Engineer: A phenylalanine in one of the target's helices marks this site, where leucines and isoleucines mix with charged side chains. The target is an RNA polymerase sigma-70 factor from Sphingobacteriaceae, possibly just one domain of it.

The target sequence is: MSSYSVLTDSELVVLLRGSNTAAYTQIYTRHWSALYRSAYNVLRDEAATLDVLQEVFAWIWSNRENFHVDNLRAYLYAAVRFKVANALREGKARSGFFTALEQISGHEPGFSDETLELKELKNVIAEFTRSLPEKAREVFRLSRYEQLSNKEIASRLDISEKTVENHMTSTLKKLRVTLSRLSAYMIFF

The starting design, a 64-residue minibinder, is: MRDLYAIFKFLSGFFYELLISNDKPISDEQKERFFEMEDKMTSNPDKITIEDLKDLIRFLSELL

A model of the two together, with the target as the first chain:
Amino acid sequence: MSSYSVLTDSELVVLLRGSNTAAYTQIYTRHWSALYRSAYNVLRDEAATLDVLQEVFAWIWSNRENFHVDNLRAYLYAAVRFKVANALREGKARSGFFTALEQISGHEPGFSDETLELKELKNVIAEFTRSLPEKAREVFRLSRYEQLSNKEIASRLDISEKTVENHMTSTLKKLRVTLSRLSAYMIFF
Amino acid sequence: MRDLYAIFKFLSGFFYELLISNDKPISDEQKERFFEMEDKMTSNPDKITIEDLKDLIRFLSELL
């Protein structure tokens, strides 16, 4: 009889690859509470939260023989966060990234007590939104939200795979430029 | 405010794009740092401050 609670995450992952159910149970038990809280803080729905966690752990078990991670905790958080984003999308036509961009761009007219700092951040992000061509937005959405391959996107939109790659590269470059502008603005404050 | 939360969501999305792109490796420590900031802001969205967003922007810029 051994206590798996004294094993490191790295040691548990090695045992998990060998189909060790006790190691799987220990990973689950060790990380459950923190993952539950993370998902629940966004979803605010216990049933949806449990579904997300069940999906993450079921996937890990099903793919255990090829499961390799440098940091199990970081992987689990990322996996939960992707599943939470997907769960939110099922309830809305657009969720996450582009929904946030539309919210920022939808500035209400009239008087505002927002600080100059907040106003400038919104302006930089709004300029990013305006700079992103509609085709590039569609390619990005298909790639990240519908998880289509570049070949599938090219076929659906009747464009070359190279054009799809160029759209993705351009969008990511513009995101990096936007972050650099936000960072430069922050240096003055 | 809703504007502060929207900006947080934009920045969070940017982090996940960096994570997926594999252009630069992101360490486990950097991932944990981001997730702690994300948990703080999602737990109390009404209490997000401009300073919280500045900290997140600073963190993300260091990844570039």
């Amino acid at each position: 009889m051994s206590s798996y609670s004294v094993l490191t995450d790295s040691e548990l992952v090695v045992l998990l690859r060998g189909s060790n159910t006790a190691a799987y149970t220990q990973i689950y038990t060790r990380h459950w509470s923190a993952l539950y809280r993370s998902a629940y803080n966004v979803l605010r729905d216990e049933a949806a939260t449990l579904d997300v966690l069940q999906e993450v752990f079921a996937w890990i078990w099903s793919n255990r023989e090829n499961f390799h991670v440098d940091n199990l905790r970081a992987y689990l958080y990322a996996a939960v966060r992707f599943k939470v984003a997907n769960a939110l999308r099922e309830g809305k036509a657009r969720s996450g990234f582009f929904t946030a961009l539309e919210q920022i761009s939808g500035h209400e007219p009239g008087f505002s007590d927002e600080t100059l700092e907040l106003k400038e951040l919104k302006n930089v992000i709004a300029e990013f939104t305006r700079s992103l061509p509609e085709k590039a937005r569609e390619v990005f959405r298909l790639s990240r939200y519908e998880q289509l391959s570049n070949k599938e996107i090219a076929s659906r939109l009747d464009i070359s795979e190279k054009t799809v790659e160029n759209h993705m590269t351009s969008t990511l470059k513009k995101l990096r430029v936007t972050l650099s502008r936000l960072s430069a603005y922050m240096i003055f404050f | 405010m809703r504007d502060l939360y929207a900006i947080f969501k934009f920045l969070s999305g940017f982090f996940y794009e960096l994570l997926i792109s594999n252009d630069k490796p992101i360490s486990d420590e950097q991932k944990e740092r981001f997730f702690e900031m994300e948990d703080k802001m999602t737990s109390n969205p009404d209490k997000i401050t401009i300073e919280d967003l500045k900290d997140l922007i600073r963190f993300l810029s260091e990844l570039l």

Analyst: That phenylalanine is the target's F97, and the binder meets it with the first of its three helices. Every structure and every effect on binding here comes from computational prediction, not measurement.

Engineer: Each round starts from the running best. What does E32L do, in the binder's second helix?

Analyst: Predicted binding is essentially unchanged. The glutamate makes a hydrogen bond to the target's N71 and a salt bridge with R73, whereas leucine rests against the target's A74 and Y77. Trading polar contacts for nonpolar ones seems to come out even, and the starting design remains the running best.

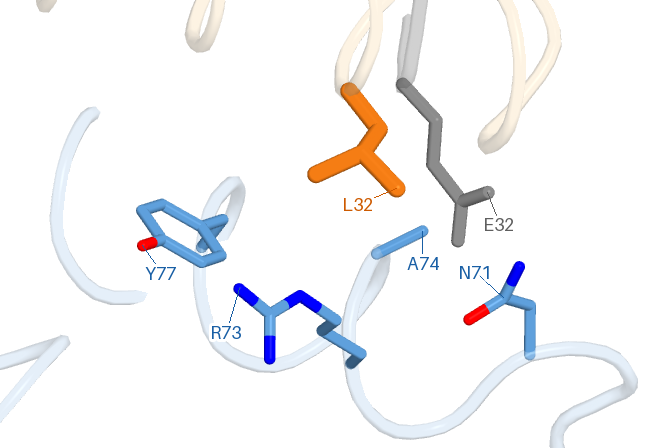
E32L is shown with the old side chain in gray, the new one in orange, and the target's N71, R73, A74 and Y77 in blue. In every panel, a dashed line is a polar contact in that particular model; the description keeps to bonds found in a majority of the models.

Engineer: What about I7L, in the first helix?

Analyst: It is predicted to be harmful. Leucine keeps isoleucine's contact with the target's I125 and adds I104, but elsewhere the binder's E32 loses its bonds to the target's N71 and R73. The different branching may alter how the binder sits.

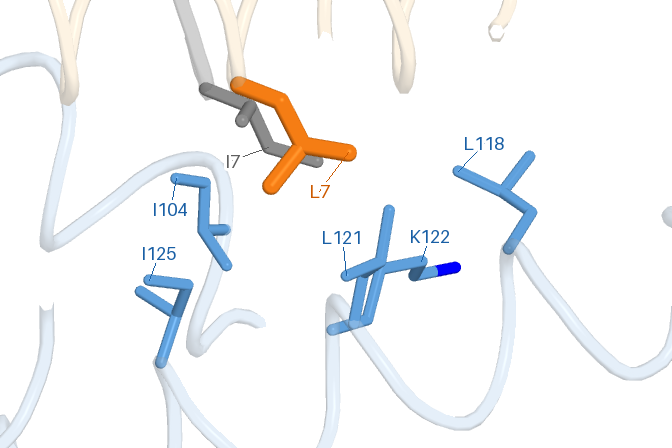
I7L appears beside the target's I104, L121 and I125.

Engineer: And L64Q, at the binder's C-terminus?

Analyst: Predicted binding is improved, and L64Q enters the running best. Leucine touches only the target's L179, while glutamine also reaches R176. A polar side chain plausibly suits a chain end beside an arginine, even though the binder's second helix loses contact with the target's A78 and a hydrogen bond to N71.

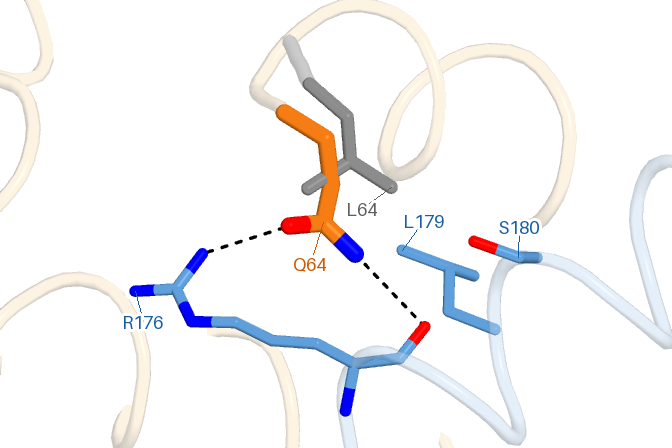
L64Q is drawn with the target's R176, L179 and S180.

Engineer: How does the design fare with R2N near the N-terminus and F35Y in the second helix together?

Analyst: The pair is predicted to be helpful, and both are carried forward. The binder's R2 has no stable partner, and N2 only grazes the target's Q103. The ring at position 35 moves from the target's R81 to R89. The binder's D3 also gains a hydrogen bond to the target's Q103, and its K9 meets the target's G96. Neither mutation can be credited alone.

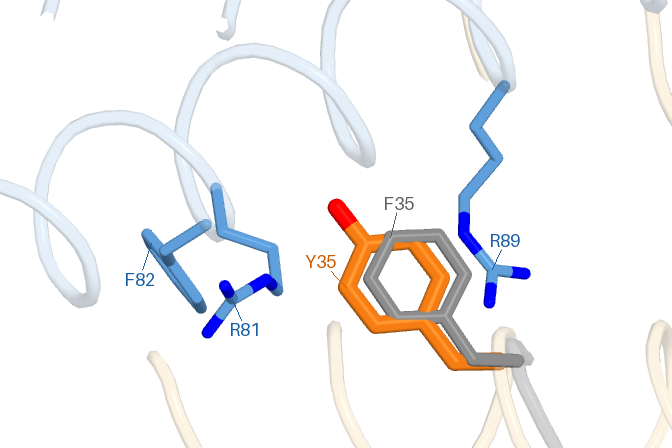
F35Y is shown with the target's R81, F82 and R89.

Engineer: What happens with E17K in the first helix plus I57R in the third?

Analyst: Predicted binding is greatly reduced, and the binder can no longer be placed reliably. In the running best, E17 forms a salt bridge with the target's R144, and I57 nestles among the target's L121, L182, S183 and M186. Lysine could repel that arginine, and R57 would bring charge into a mostly nonpolar patch. Either or both may be responsible.

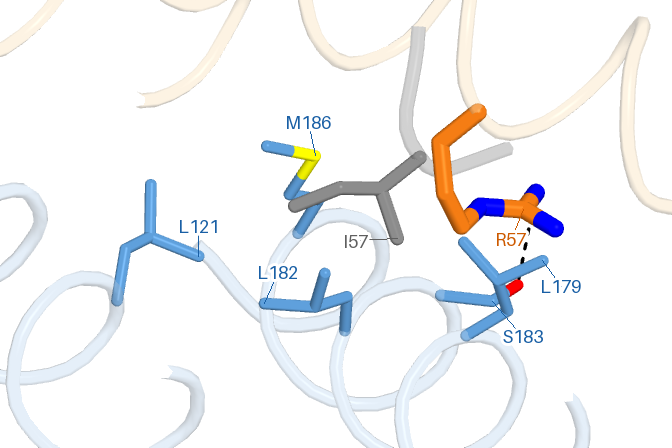
I57R appears with the target's L121, L182, S183 and M186.

Engineer: How about F14W, in the first helix?

Analyst: This mutation is predicted to be harmful. Both rings lie against the target's L175, R176 and L179, so the contacts do not explain the difference. Tryptophan may simply be too bulky to fit comfortably.

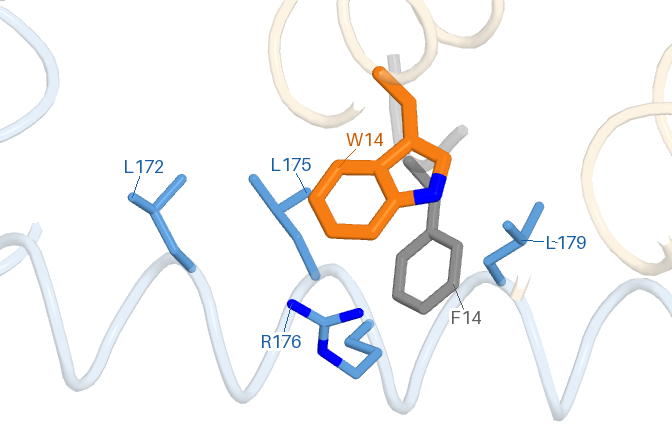
F14W is drawn beside the target's L175, R176 and L179.

Engineer: And I50E, in the third helix?

Analyst: Predicted binding is reduced. Isoleucine sits against the target's E117, L118 and L121. Glutamate instead hydrogen-bonds to the target's T115 and brings its negative charge near E117. The new bond apparently cannot repay the lost packing and the repulsion.

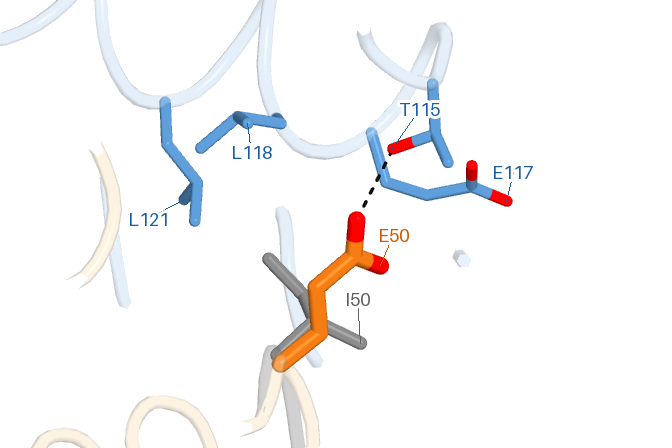
I50E is shown among the target's T115, E117, L118 and L121.

Engineer: What does A6G do in the first helix?

Analyst: It is predicted to be harmful. Alanine's methyl group fits against the target's A100 and I104, which glycine hardly reaches. The hydrogen bond from the binder's D3 to the target's Q103 is among the other losses. Glycine probably costs both packing and helix stability.

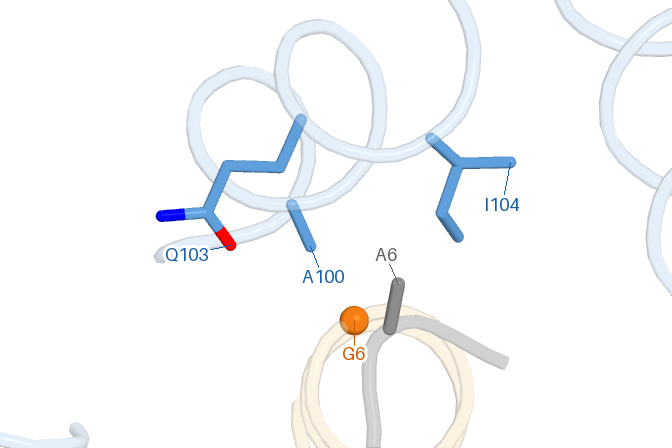
A6G appears next to the target's A100, Q103 and I104.

Engineer: And reversing a charge on that helix, with K9D?

Analyst: Predicted binding is reduced. Lysine lies over the target's G96, whereas aspartate forms a salt bridge with the target's R81 and touches A100. The whole binder shifts, picking up contacts with the target's V42, A74 and Y77 but losing the hydrogen bond to Q103. A new salt bridge need not help when the rest of the interface moves with it.

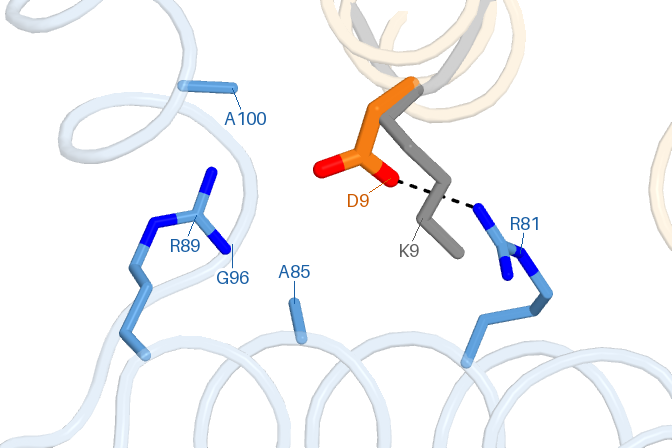
K9D is shown near the target's R81, G96 and A100, with the old binder laid onto the new pose.

Engineer: What about G13L, one turn along?

Analyst: That is predicted to be harmful. Glycine only brushes the target's F97, while leucine presses on both F97 and F140. However, the binder's K9 and I57 lose contact with the target's G96 and S183, respectively. The added bulk may keep the helix from settling closely.

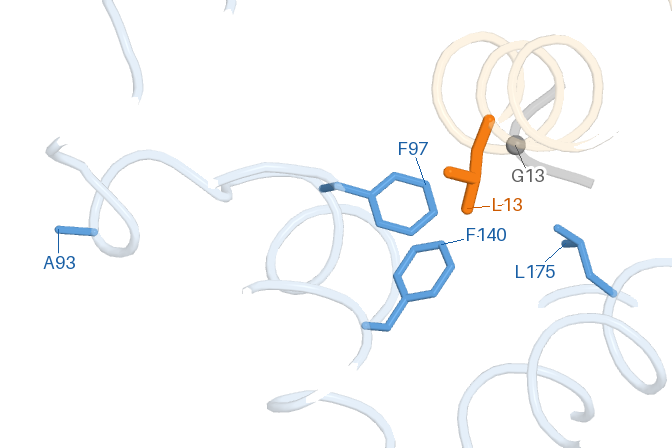
G13L is drawn with the target's A93, F97, F140 and L175.

Engineer: How does D3Y fare, at the start of the first helix?

Analyst: Predicted binding is reduced. Aspartate has a salt bridge with the target's K122 and a hydrogen bond to Q103, although it sits near the negative E114. Tyrosine removes that repulsion and still touches Q103 and K122, but makes neither bond. The polar pairings seem to be worth more than the relief.

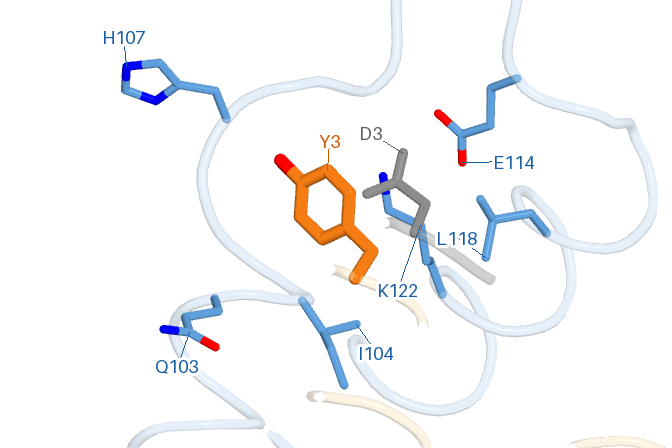
D3Y appears with the target's Q103, E114 and K122.

Engineer: And L60K, in the third helix?

Analyst: It is predicted to be very harmful. Leucine and lysine both contact the target's L179, so the contacts alone do not account for so large a drop. One likely cost is shielding a charged group from water against a nonpolar neighbor.

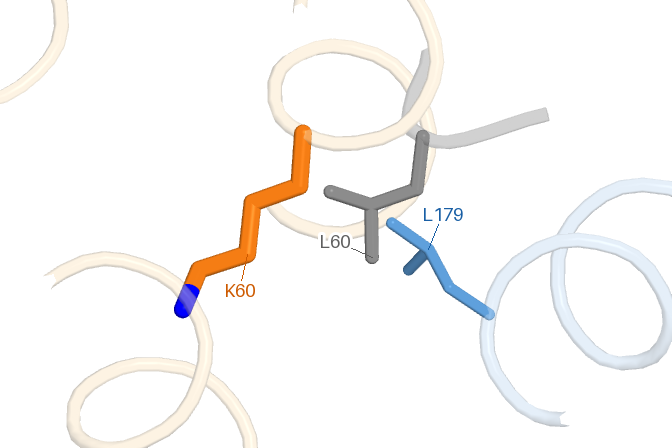
L60K is shown against the target's L179.

Engineer: What does D3E do, back in the first helix?

Analyst: Predicted binding is reduced. Glutamate keeps the salt bridge with the target's K122 and stays near E114, but loses the hydrogen bond to Q103. Tyrosine loses that bond too, which suggests that aspartate's short reach matters and that charge alone is not enough.

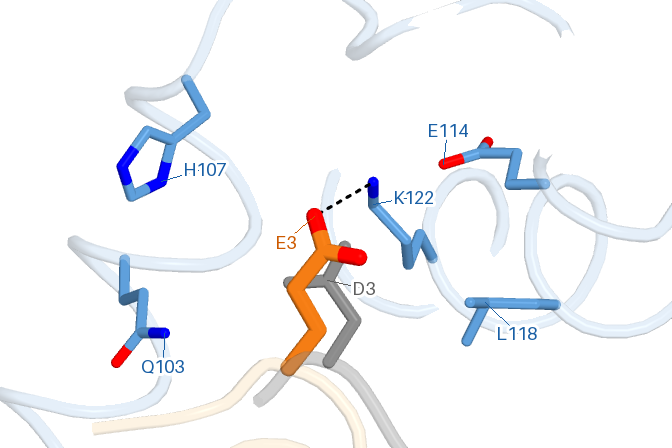
D3E is drawn beside the target's Q103, E114 and K122.

Engineer: What about K9L, in the same helix?

Analyst: This one is predicted to be helpful, and it joins R2N, F35Y and L64Q in the running best. Leucine covers the target's G96 just as lysine does, so no new partner explains the gain. Since aspartate fares worse than lysine and leucine fares better, an uncharged, helix-friendly side chain may best suit this spot.

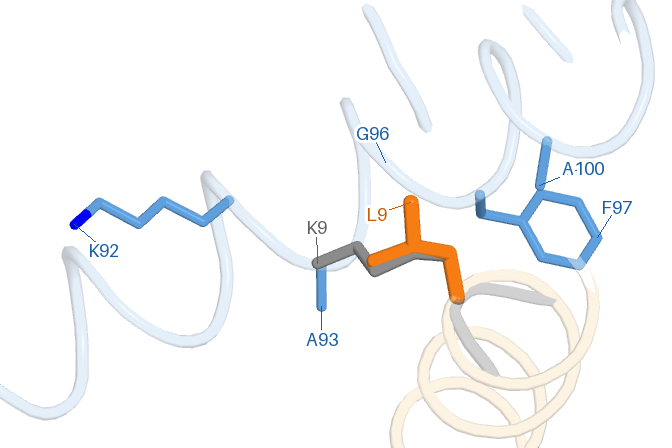
K9L appears near the target's A93, G96, F97 and A100.

Engineer: And I20M, toward the end of that helix?

Analyst: Predicted binding is about unchanged, so the mutation is not kept. Isoleucine skims the target's R94 and R144. Methionine makes fuller contact with R144, as does the binder's E17, but the extra packing brings no evident benefit.

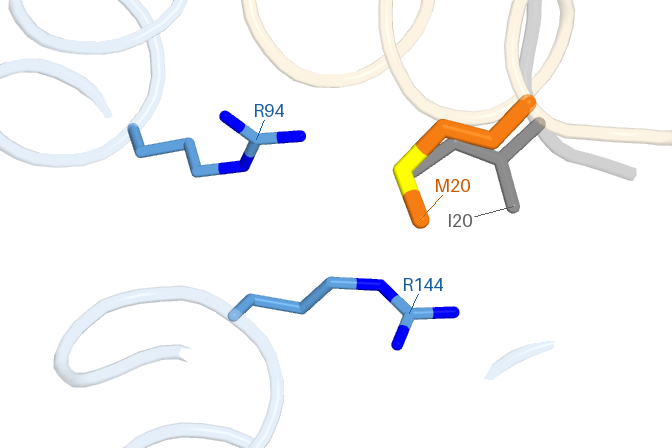
I20M is shown with the target's R94 and R144.

Engineer: How does F10M fare, in the middle of the first helix?

Analyst: Predicted binding is reduced. Phenylalanine sits among the target's F97, L101, I125, F128, L175 and T178. Methionine keeps most of these and adds A100, but no longer reaches L175 or T178. A broad, rigid ring appears to span this pocket better than a flexible chain.

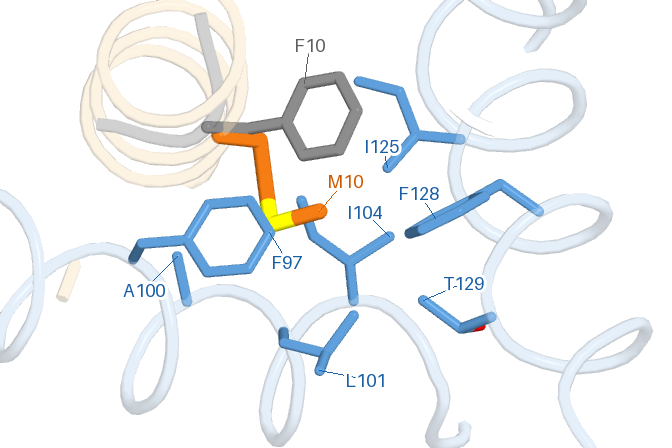
F10M is drawn among the target's F97, A100, L101, I125 and F128.

Engineer: What about F14H, a turn further on?

Analyst: It is predicted to be harmless, with no clear gain, so F14 stays. Histidine holds on to the target's L175 and L179 but gives up R176. Meanwhile, the binder's Q64 gains hydrogen bonds to the target's S180 and the backbone of R176, which may compensate. The position seems to tolerate a smaller ring more readily than a larger one.

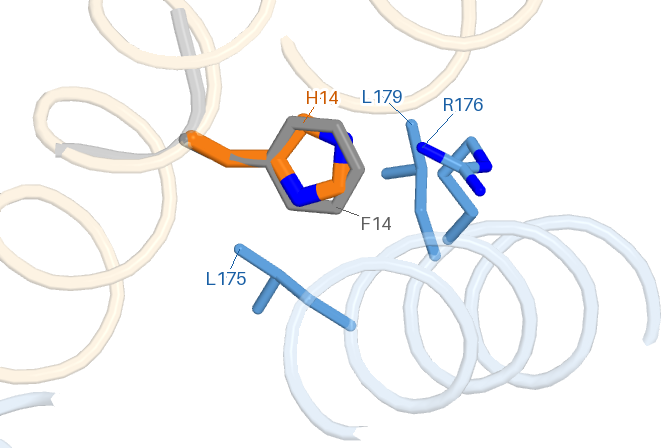
F14H appears beside the target's L175, R176 and L179.

Engineer: And A6P, in the first helix?

Analyst: Predicted binding is sharply reduced. Alanine contacts the target's A100 and I104, while proline contacts Q103 and I104. The binder shifts, and its M1 loses hold of the target's T99 and Q103, including a backbone hydrogen bond. Proline lacks the amide hydrogen a helix uses, so it probably distorts this stretch. Together with the glycine result, that points to a need for a regular helix here.

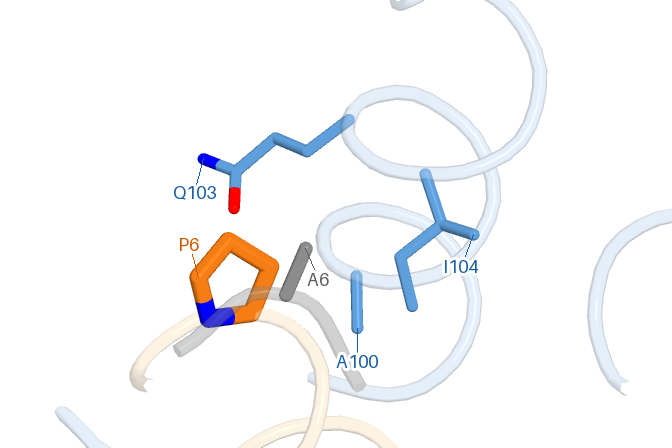
A6P is shown next to the target's A100, Q103 and I104.

Engineer: Which design is best overall?

Analyst: The one carrying R2N, K9L, F35Y and L64Q. Its predicted binding is greatly improved over the start, and its interface is modelled with confidence.

Its sequence is: MNDLYAIFLFLSGFFYELLISNDKPISDEQKERFYEMEDKMTSNPDKITIEDLKDLIRFLSELQ

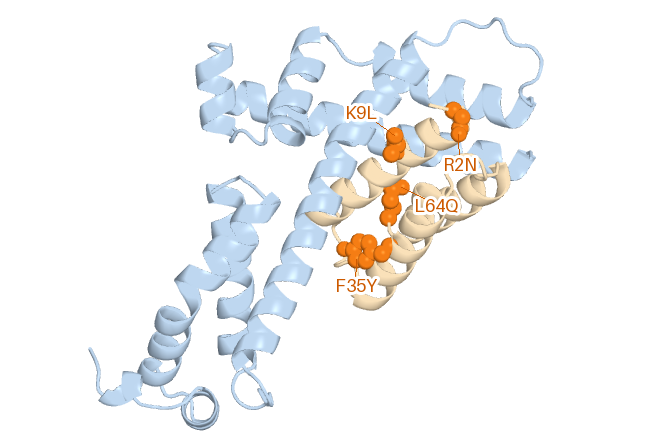
The whole final complex has the target in pale blue and the binder in pale orange, with the side chains changed by R2N, K9L, F35Y and L64Q as orange spheres.

Engineer: So what does this target want from a binder?

Analyst: The predictions favor a nonpolar face built from the binder's first and third helices. On the first, F10 fills the pocket around the target's F97 and F128, I7 meets the target's L121 and I125, and a modest ring at position 14 lies on the target's L175 and L179. Alanine is preferred at position 6, leucine at 9 and glycine at 13. On the third helix, I50, I57 and L60 cover the target's L118, L182 and L179, respectively.

Around that face, the predictions favor matched polar groups. The binder's D3 pairs with the target's Q103 and K122, and glutamine suits position 64. The final model also has salt bridges from the binder's E17 to the target's R144, from its E38 and D39 to the target's R89, and from its K54 to the target's E117, though no round isolates these. The binder's N2 and Y35 are supported only as a pair.

The changes to avoid, on these predictions, are charge at binder positions 50 and 60, and possibly 57, extra bulk at 13 or 14, helix breakers at 6, and aspartate at 9. Even mild swaps such as D3E, I7L and F10M are disfavored, so side-chain shape appears to matter along with chemical class.